# Sequence determinants of nanobody binding to a sigma-70 region 2 domain

## The target surface and the starting binder

The surface covered by the binder is almost entirely helical. It combines a greasy, aromatic groove with a strongly acidic edge and a small patch around an arginine. It belongs to an RNA polymerase sigma-70 region 2 domain-containing protein from unclassified Gammaproteobacteria; sigma factors direct bacterial RNA polymerase to promoters. The binder is a nanobody of 122 residues. Structures and binding outcomes alike were computed, not measured, and experiments might disagree with them.

Target sequence: MQKQYQQAITQYRQRVFSFANYSLRAREDAEDITQDVFIKLWQNWQRLDHSKLNAWLMRVAHNAVVR

Starting binder sequence: QVQLVESGGGSVQPGGSLRLSCVVSGYTLSKLASGWFRQVPGKGLEWVSGISGRSGRTYYADSVKGRFTISQDNAKNTVYLQMNSLKPEDTAMYYCAAIDVFDYSEDGKFYWGKGTQVTVSS

Predicted structure:
């Protein structure tokens, strides 16, 4: 679990950050959003279909940006 | 090196309270996403609570919402888990965990403590 979670961060963190930064045009807010998205990944790790992680992460990032 | 050291575990009767502490050394806590997991022997890890080090936003598993409070003290570089209204099913080894999603030196590092035991029984 711990290594798989770390691999997910490595694989997707820049995509999540770039989306939030592009949407918000505020680097510090985008960093906060990115951190929050990966905490939500922790929260949902057991129930998620890990083959669809990219789509899930981008949906969470989109929802975080709009609120 | 980053180290996470938990303390504050112990035995308590149902309905009681404990406060767990996780002292972080080797890294600034405000740069980390931190949280608590727990494990009952023979079962998998269960995520309990998390806190965003920069924004201070807090998150809870449904099973602990309203009873547990996560917080952090950046001056002491410490994460806390206040556990109230404890139940026998909260009995577990509690682990502090942290990750810096922006640590570019090794693609983000996941840090894990040794755990502190919480036992809730009559």
């Amino acid at each position: 679990m711990q290594k798989q979670y770390q691999q997910a961060i490595t694989q997707y963190r820049q995509r999540v950050f770039s989306f939030a930064n592009y949407s918000l045009r505020a680097r510090e807010d985008a960093e906060d959003i990115t951190q929050d998205v990966f905490i939500k990944l922790w929260q949902n790790w057991q129930r998620l279909d890990h083959s669809k992680l990219n789509a899930w992460l981008m949906r969470v990032a989109h929802n975080a940006v709009v609120r | 090196q980053v180290q996470l050291v938990e303390s504050g575990g112990g035995s308590v009767q149902p309905g009681g309270s404990l406060r767990l502490s996780c002292v972080v050394s080797g890294y600034t806590l405000s740069k980390l996403a931190s949280g608590w997991f727990r494990q009952v022997p023979g079962k998998g890890l269960e995520w309990v609570s998390g806190i965003s080090g920069r924004s201070g936003r807090t998150y809870y598993a449904d099973s602990v919402k309203g009873r547990f409070t996560i917080s952090q003290d950046n001056a002491k570089n410490t994460v806390y888990l206040q556990m109230n209204s404890l139940k026998p099913e909260d009995t577990a080894m509690y682990y502090c965990a942290a990750i810096d999603v922006f640590d570019y030196s090794e693609d983000g590092k996941f840090y894990w403590g040794k755990g502190t035991q919480v036992t809730v029984s009559s």

Residues are numbered sequentially along each chain, so binder positions may differ from standard antibody numbering.

In the starting model, the target's groove was formed by Y5, I9, F38, I39 and W42. Binder residues I99 and V101 in CDR3 packed into it, while F110 covered Q2, Y5 and W42. The acidic edge, with E28, E31, D32 and D36, faced CDR2, where R54 and R57 formed salt bridges. Near target R13 and T10, CDR3 relied largely on backbone hydrogen bonds. This starting binder was the first baseline.

## F102L

With F102L, the binder was predicted to hold the target more firmly, and the mutant became the baseline. F102, in CDR3, had packed on target E31 and T34. L102 kept both contacts and added Q35, while neighboring I99 and V101 gained packing on F38 and on T34 and Q35, respectively. These gains came despite the loss of the R54 salt bridge with E31 and a V101 backbone hydrogen bond to R13. A plausible reason is that leucine, smaller than phenylalanine but still hydrophobic, fitted this spot with less crowding.

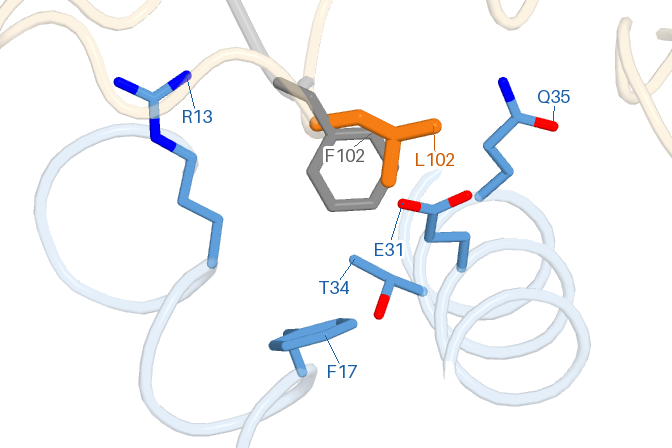
Close-up of F102L with target residues R13, F17, E31, T34 and Q35; the old side chain is gray, the new one orange and the target's residues blue. Each close-up shows one of several predicted models, with close polar atoms joined by dashes; the description keeps to bonds found in a majority of the models.

## S55R/K109G

If S55R/K109G had gone ahead, the baseline would have been roughly matched as a binder, according to the prediction; it was left unchanged. In CDR2, S55 had packed on target D32. R55 kept that contact and added salt bridges with D29 and D32. In CDR3, K109 had only grazed Q6 and I9, and G109 only grazed R13. Meanwhile, R54 lost its hydrogen bond and salt bridge to E28, and S52 lost its hydrogen bond to D36. The new charge pairs were probably offset by those losses, although the two substitutions were not separated.

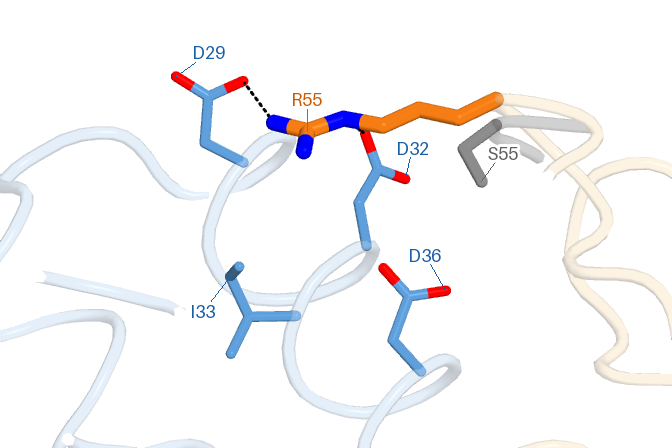
Close-up of S55R with target residues D29, D32, I33 and D36.

## S55G/G108Y

The predicted effect of S55G/G108Y on binding was unfavorable, and the mutant was set aside. G55 merely skimmed target D32, where S55 had packed. In CDR3, G108 had made a backbone hydrogen bond to T10; Y108 instead packed on Q6, I9 and R13. Elsewhere, Y59 lost its hydrogen bond to D36, A97 its packing on W42, and I99 its packing on Y5. The bulky tyrosine may have pushed CDR3 out of its earlier position, but the contribution of S55G remained unresolved.

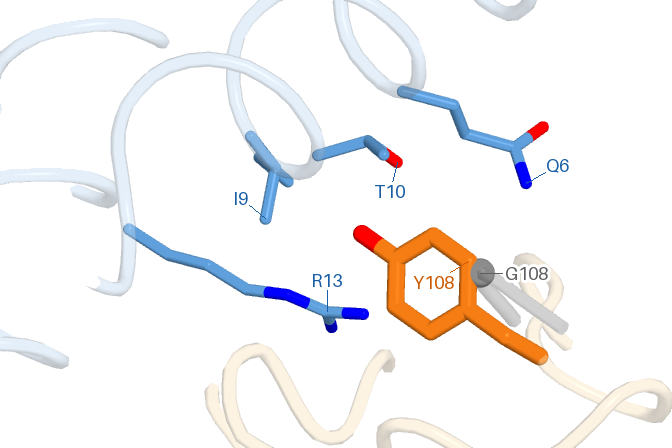
Close-up of G108Y with target residues Q6, I9, T10 and R13, the old binder laid onto the new pose.

## L32D

With L32D, the binder was predicted to hold the target less firmly, so the baseline stayed in place. L32, in CDR1, had formed a backbone hydrogen bond to target Q35; D32 of the binder made only slight contact with that residue. Nearby, R54 exchanged a salt bridge with E28 for one with E31. The target is rich in acidic residues on this side, so the added negative charge was probably unwelcome.

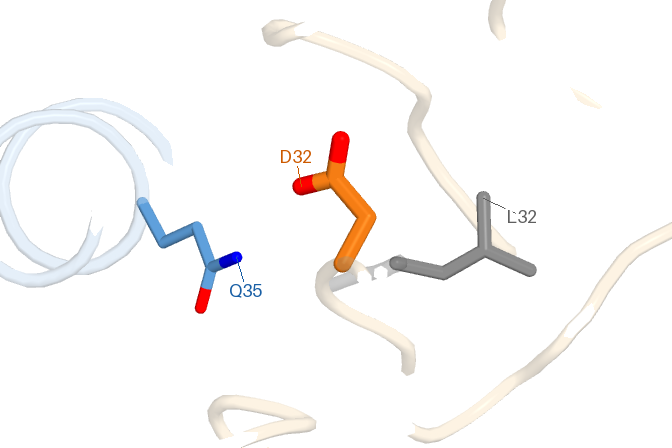
Close-up of L32D with target residue Q35.

## F110H

If F110H went ahead, the baseline would be outperformed as a binder, the prediction indicated, and this mutant was carried forward. F110, near the end of CDR3, had packed on target Q2, Y5, Q6 and W42 and made a backbone hydrogen bond to Q6. H110 kept the packing on Y5 and W42 and the backbone bond, and added a side-chain hydrogen bond to W42. Histidine is both aromatic and polar, which may suit a site where aromatic residues sit beside glutamines.

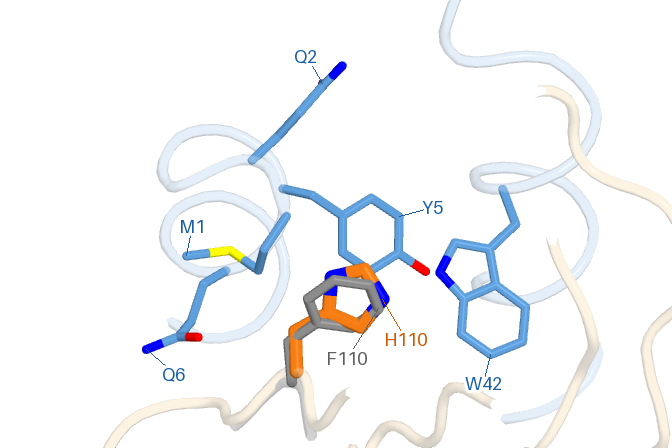
Close-up of F110H with target residues M1, Q2, Y5, Q6 and W42.

## S34F

The predicted effect of S34F on binding was unfavorable, and the substitution was not kept. At this CDR1 position, both S34 and F34 made only marginal contact with target W42. The larger changes were elsewhere: S52 switched its hydrogen bond from D36 to Q35, and the backbone hydrogen bonds from D100 to R13 and from G108 to T10 disappeared. S30 gained a backbone hydrogen bond to Q35, and H110 gained packing on Q2. The large ring may have disturbed the loops without earning useful contact of its own.

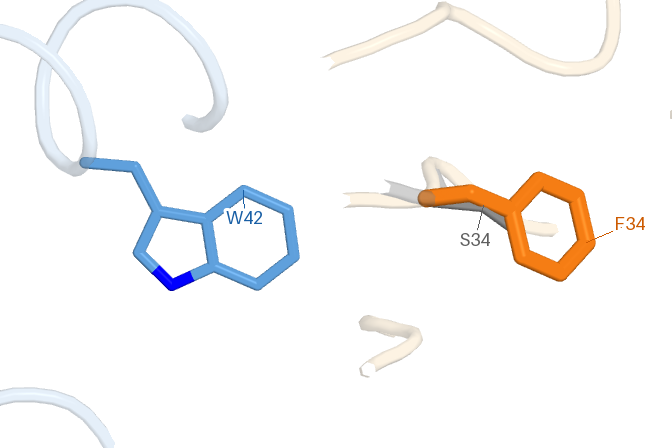
Close-up of S34F with target residue W42.

## T28S

With T28S, the binder was predicted to hold the target about as firmly as before, and the baseline was retained. Neither T28 nor S28, both in CDR1, had a lasting contact with the target, and no other contact changed. The substitution swapped one small, polar hydroxyl residue for another away from the interface, which probably explains the near-neutral result.

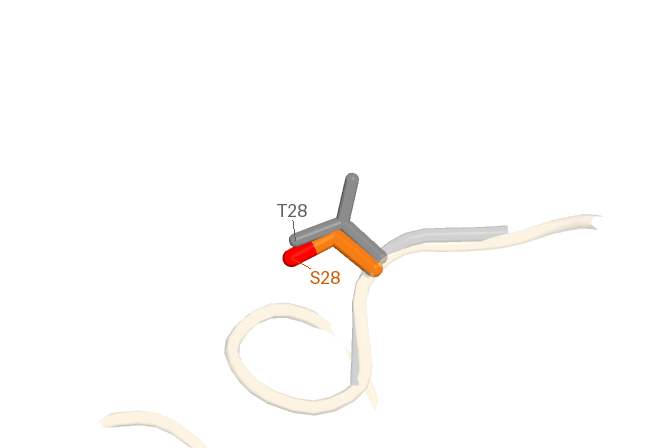
Close-up of T28S, with no target residue near enough to be drawn.

## G50L

If G50L had gone ahead, the baseline would have remained by far the better binder, as predicted, and the mutant was rejected. G50, at the start of CDR2, had lightly touched target I39. L50 packed on both I39 and W42, a seemingly attractive gain. However, W47 lost its packing on W42, G53 its backbone hydrogen bond to Q35, and R54 its hydrogen bond to the backbone of E28. New contacts from A33 and S52 to Q35, and from R54 to E31, did not compensate. Leucine's extra bulk probably displaced its neighbors.

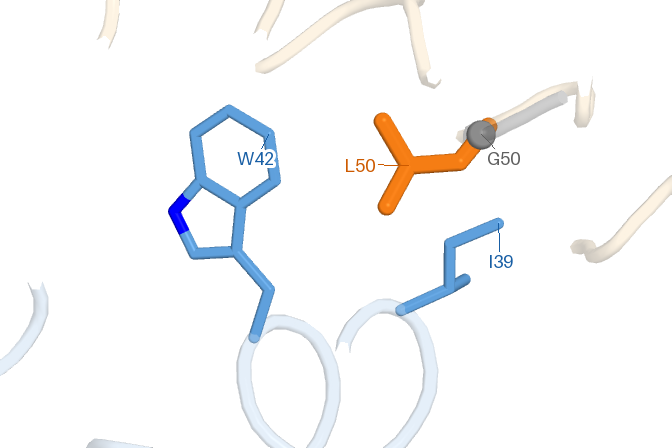
Close-up of G50L with target residues I39 and W42.

## K109R

The predicted effect of K109R on binding was close to null, so the baseline did not change. K109 and R109 alike made only glancing contact with target Q6 and I9. A33 gained packing on Q35, while Y104 lost its packing on R13. Both side chains are long and positively charged, so little change at this lightly used CDR3 position is unsurprising.

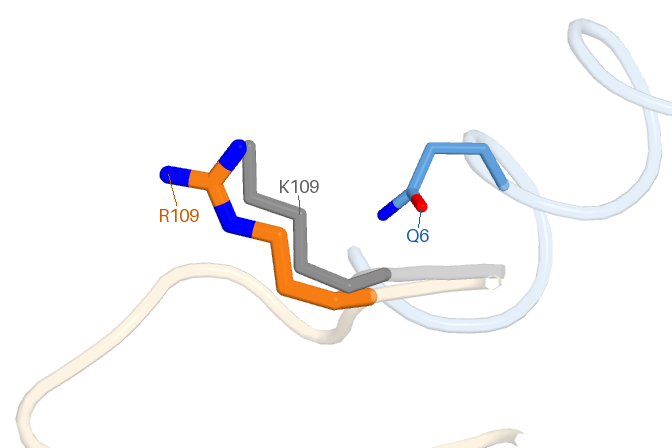
Close-up of K109R with target residue Q6.

## D103N/Y104F

With D103N/Y104F, the binder was predicted to hold the target more firmly, and the double mutant became the baseline. In CDR3, N103 preserved the backbone hydrogen bond that D103 had made to target R13. Y104 had packed on R13 and Q14; F104 kept both contacts and reached F17 as well. A33 also gained packing on Q35, whereas backbone hydrogen bonds from R54 to Q35 and from D100 to R13 were lost. Phenylalanine's more hydrophobic ring may favor contact with F17, but the substitutions were tested only together, so the credit cannot be divided.

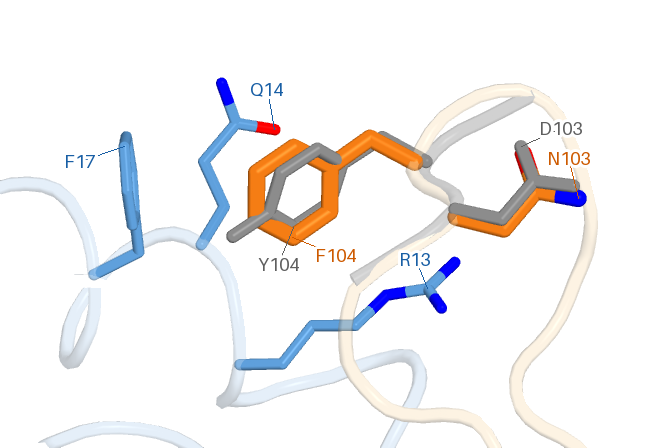
Close-up of Y104F and D103N with target residues R13, Q14 and F17.

## I99Y/D107P

If I99Y/D107P had gone ahead, the baseline would have been much the better binder by prediction, and the pair was discarded. I99, in CDR3, had packed on target Y5, I9, F38 and W42. Y99 kept all four contacts and added hydrogen bonds to Y5 and to the backbone of F38 and I39. D107 and P107 both lay only lightly against T10 and R13. H110 lost its backbone hydrogen bonds to Q2 and Q6, and A33 lost its packing on Q35. These losses may have contributed, but the contacts did not show which substitution was responsible.

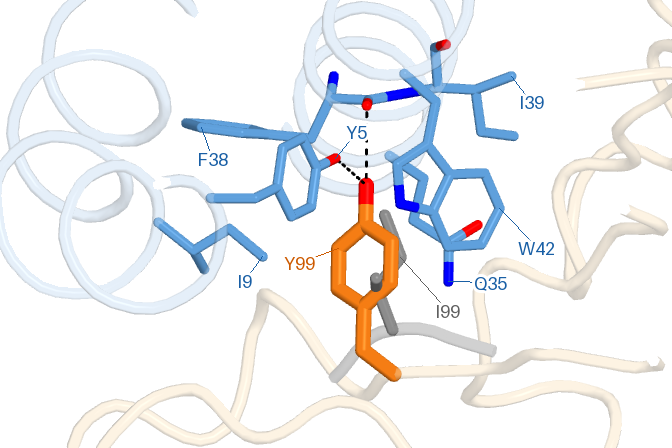
Close-up of I99Y with target residues Y5, I9, Q35, F38, I39 and W42.

## D107P

The predicted effect of D107P alone on binding was strongly unfavorable, and the baseline was kept. As before, residue 107 only brushed target T10 and R13. No listed contact was lost, and backbone hydrogen bonds from R54 to Q35 and from D100 to R13 were gained. The contacts therefore do not explain the result. Proline restricts the backbone, so strain within CDR3 is one possible cause.

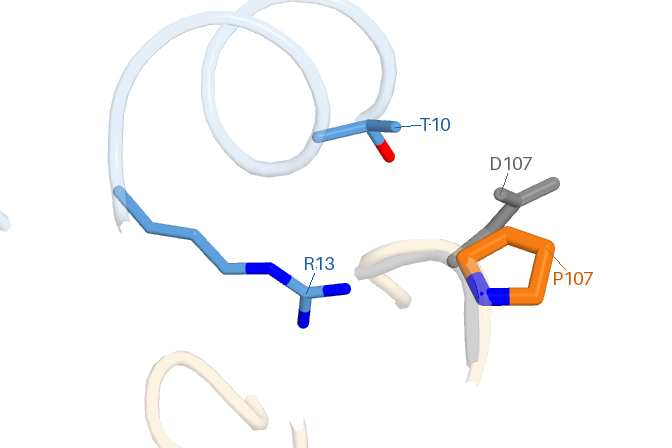
Close-up of D107P with target residues T10 and R13.

## A97I/I99Y

With A97I/I99Y, the binder was predicted to hold the target far less firmly, and the baseline stood. I97 retained the packing of A97 on target W42. Y99, however, kept only I9 from the four groove contacts of I99 and formed a hydrogen bond to R13. L32 lost its backbone hydrogen bond to Q35, and V101 its packing on I9. Backbone hydrogen bonds gained by R54, Y60 and V101 did not rescue the pair. Loss of hydrophobic contact in the groove is a likely factor, though this mutant alone cannot assign the effect to either substitution.

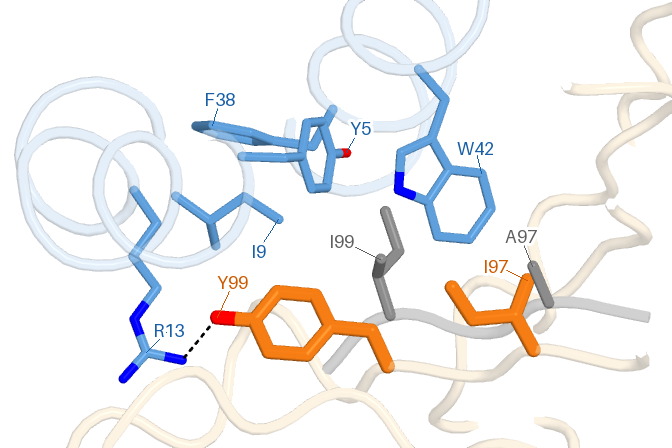
Close-up of I99Y and A97I with target residues Y5, I9, R13, F38 and W42.

## I99Y

If I99Y had gone ahead by itself, the baseline would have been far superior as a binder, the prediction showed, and the substitution was dropped. Y99 still packed on target Y5, I9, F38 and W42, and gained hydrogen bonds to Y5 and to the backbone of F38. Yet A33 and L102 lost packing on Q35, and F37 lost packing on M1. Tyrosine is larger and more polar than isoleucine, so it may fit this hydrophobic groove poorly even when it reaches the same residues.

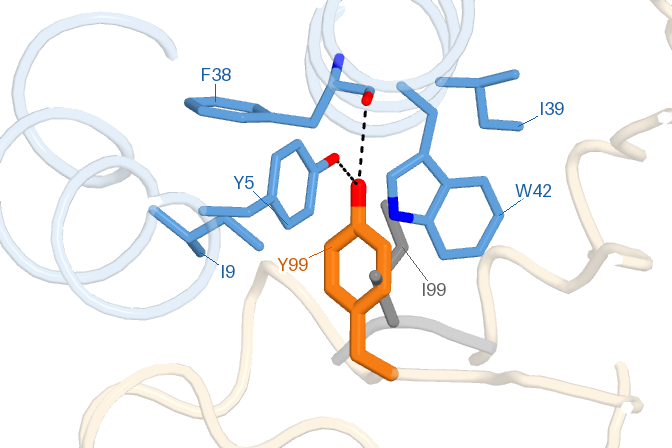
Close-up of I99Y with target residues Y5, I9, F38, I39 and W42.

## G108A

The predicted effect of G108A on binding was strongly unfavorable, leaving the baseline in place. A108 preserved the backbone hydrogen bond of G108 to target T10 and even packed on I9. At the same time, A33 lost packing on Q35, F37 on M1, and I99 on F38, despite three backbone hydrogen bonds gained elsewhere. Even a small side chain may be too much at this point in CDR3.

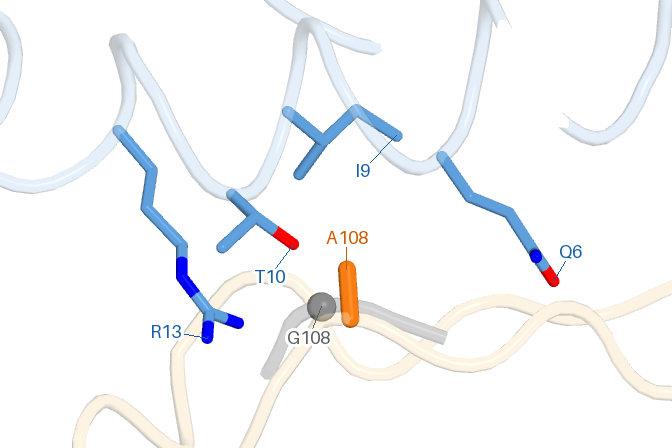
Close-up of G108A with target residues Q6, I9, T10 and R13.

## G53L

With G53L, the binder was predicted to hold the target less firmly, and the mutant was not adopted. G53, in CDR2, had made a backbone hydrogen bond to target Q35; L53 had only slight contact there. S52 also redirected its hydrogen bond from D36 to Q35. The larger side chain probably prevented the close backbone approach that glycine allowed.

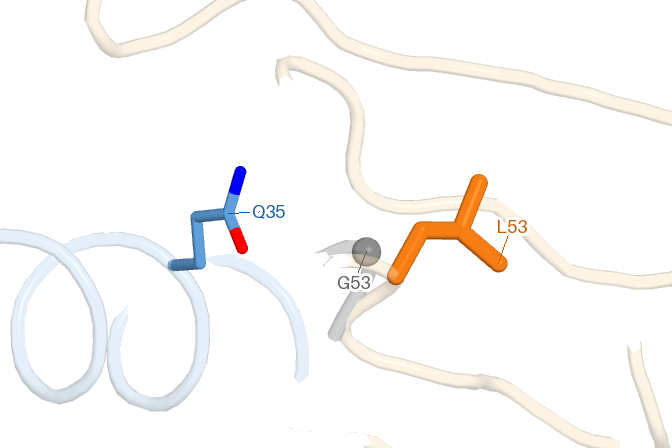
Close-up of G53L with target residue Q35.

## A98K/L102V

If A98K/L102V had gone ahead, the baseline would have been the better binder, as predicted, so it was retained. A98 and K98 each made only faint contact with target W42. V102 kept the packing of L102 on E31 and T34 but lost Q35. L32 lost its backbone hydrogen bond to Q35 and H110 its backbone bond to Q2, while G108 switched from T10 to Q6. R54 gained a salt bridge with D29. Valine's shorter side chain may explain the lost reach, but the effect of A98K was not isolated.

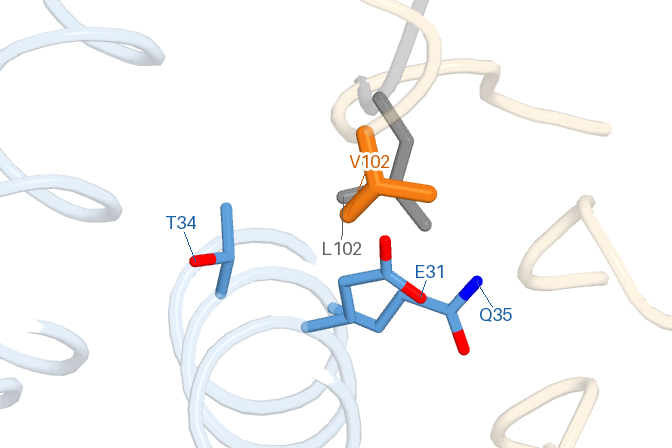
Close-up of L102V with target residues E31, T34 and Q35.

## G108P

The predicted effect of G108P on binding was strongly unfavorable, and the baseline was unchanged. P108 packed on target I9, T10 and R13, but its backbone hydrogen bond moved from T10 to Q6. A33 lost packing on Q35, I99 lost packing on F38, and H110 lost its backbone hydrogen bond to Q2. As with alanine, extra contact at the site came with losses around it, consistent with a position that has little room for a side chain.

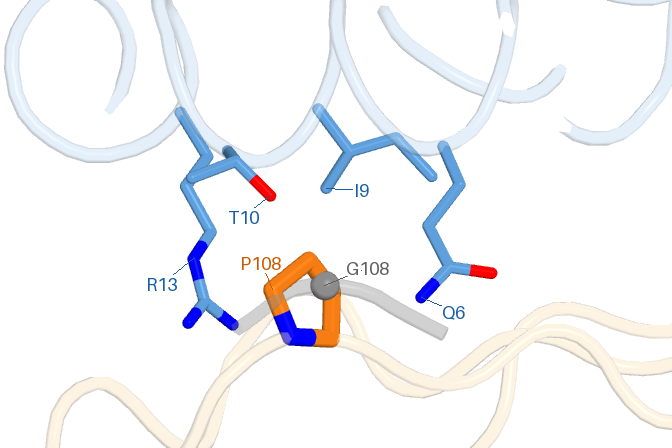
Close-up of G108P with target residues Q6, I9, T10 and R13.

## I51G

With I51G, the binder was predicted to hold the target far less firmly, and the substitution was rejected. I51 and G51, in CDR2, both touched target I39 only lightly. L32 lost its backbone hydrogen bond to Q35, F37 its packing on M1, and S52 its hydrogen bond to D36. Gains included an R54 salt bridge with E31. Removing the isoleucine side chain probably weakened support for the surrounding loops more than it changed direct contact.

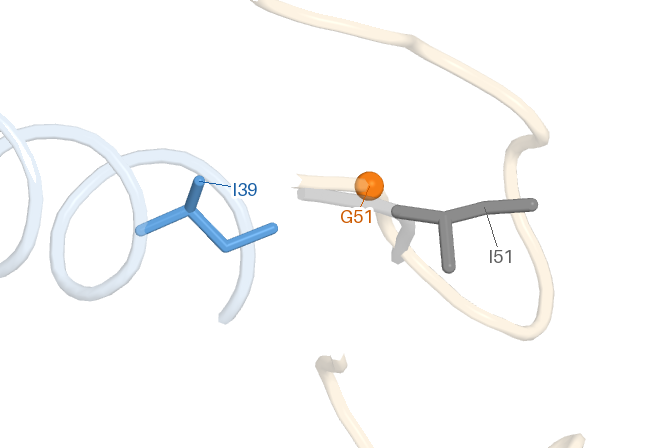
Close-up of I51G with target residue I39.

## The best design

The best design overall was the D103N/Y104F mutant, which also carried F102L and F110H. It was predicted to bind far better than the starting binder, and the model was confident in its interface.

Final binder sequence: QVQLVESGGGSVQPGGSLRLSCVVSGYTLSKLASGWFRQVPGKGLEWVSGISGRSGRTYYADSVKGRFTISQDNAKNTVYLQMNSLKPEDTAMYYCAAIDVLNFSEDGKHYWGKGTQVTVSS

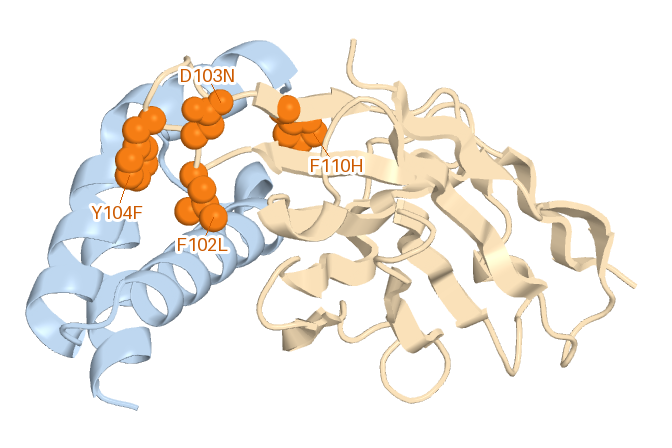
The whole final complex, with the target pale blue, the binder pale orange and the side chains that differ from the start shown as orange spheres.

## What this target wants from a binder

The predictions favor a hydrophobic CDR3 core against the groove of Y5, I9, F38 and W42. Isoleucine at position 99 suited it; tyrosine was strongly disfavored alone and in both pairs. Leucine at 102 was preferred to phenylalanine, while valine was tested only alongside A98K. Histidine at 110 was favored over phenylalanine, combining aromatic packing with polar contact. Phenylalanine at 104, beside R13, Q14 and F17, came with a gain shared with D103N.

Along the acidic edge, the final model used R54 and R57 to pair with D32 and D36. Positive charge suits this region, although the extra arginine in S55R/K109G brought no clear gain, and an acidic residue at position 32 was disfavored.

Small residues mattered where the loops ran close to the target. Glycine was favored at positions 50 and 53. At 108, alanine and proline were strongly disfavored, and tyrosine fared poorly alongside S55G. The predictions also advise against proline at 107, phenylalanine at 34 and loss of isoleucine at 51. Positions 28 and 109 appeared tolerant of the conservative changes tested. Above all, a new contact was no guarantee of better predicted binding: several substitutions gained one locally while neighboring contacts were lost.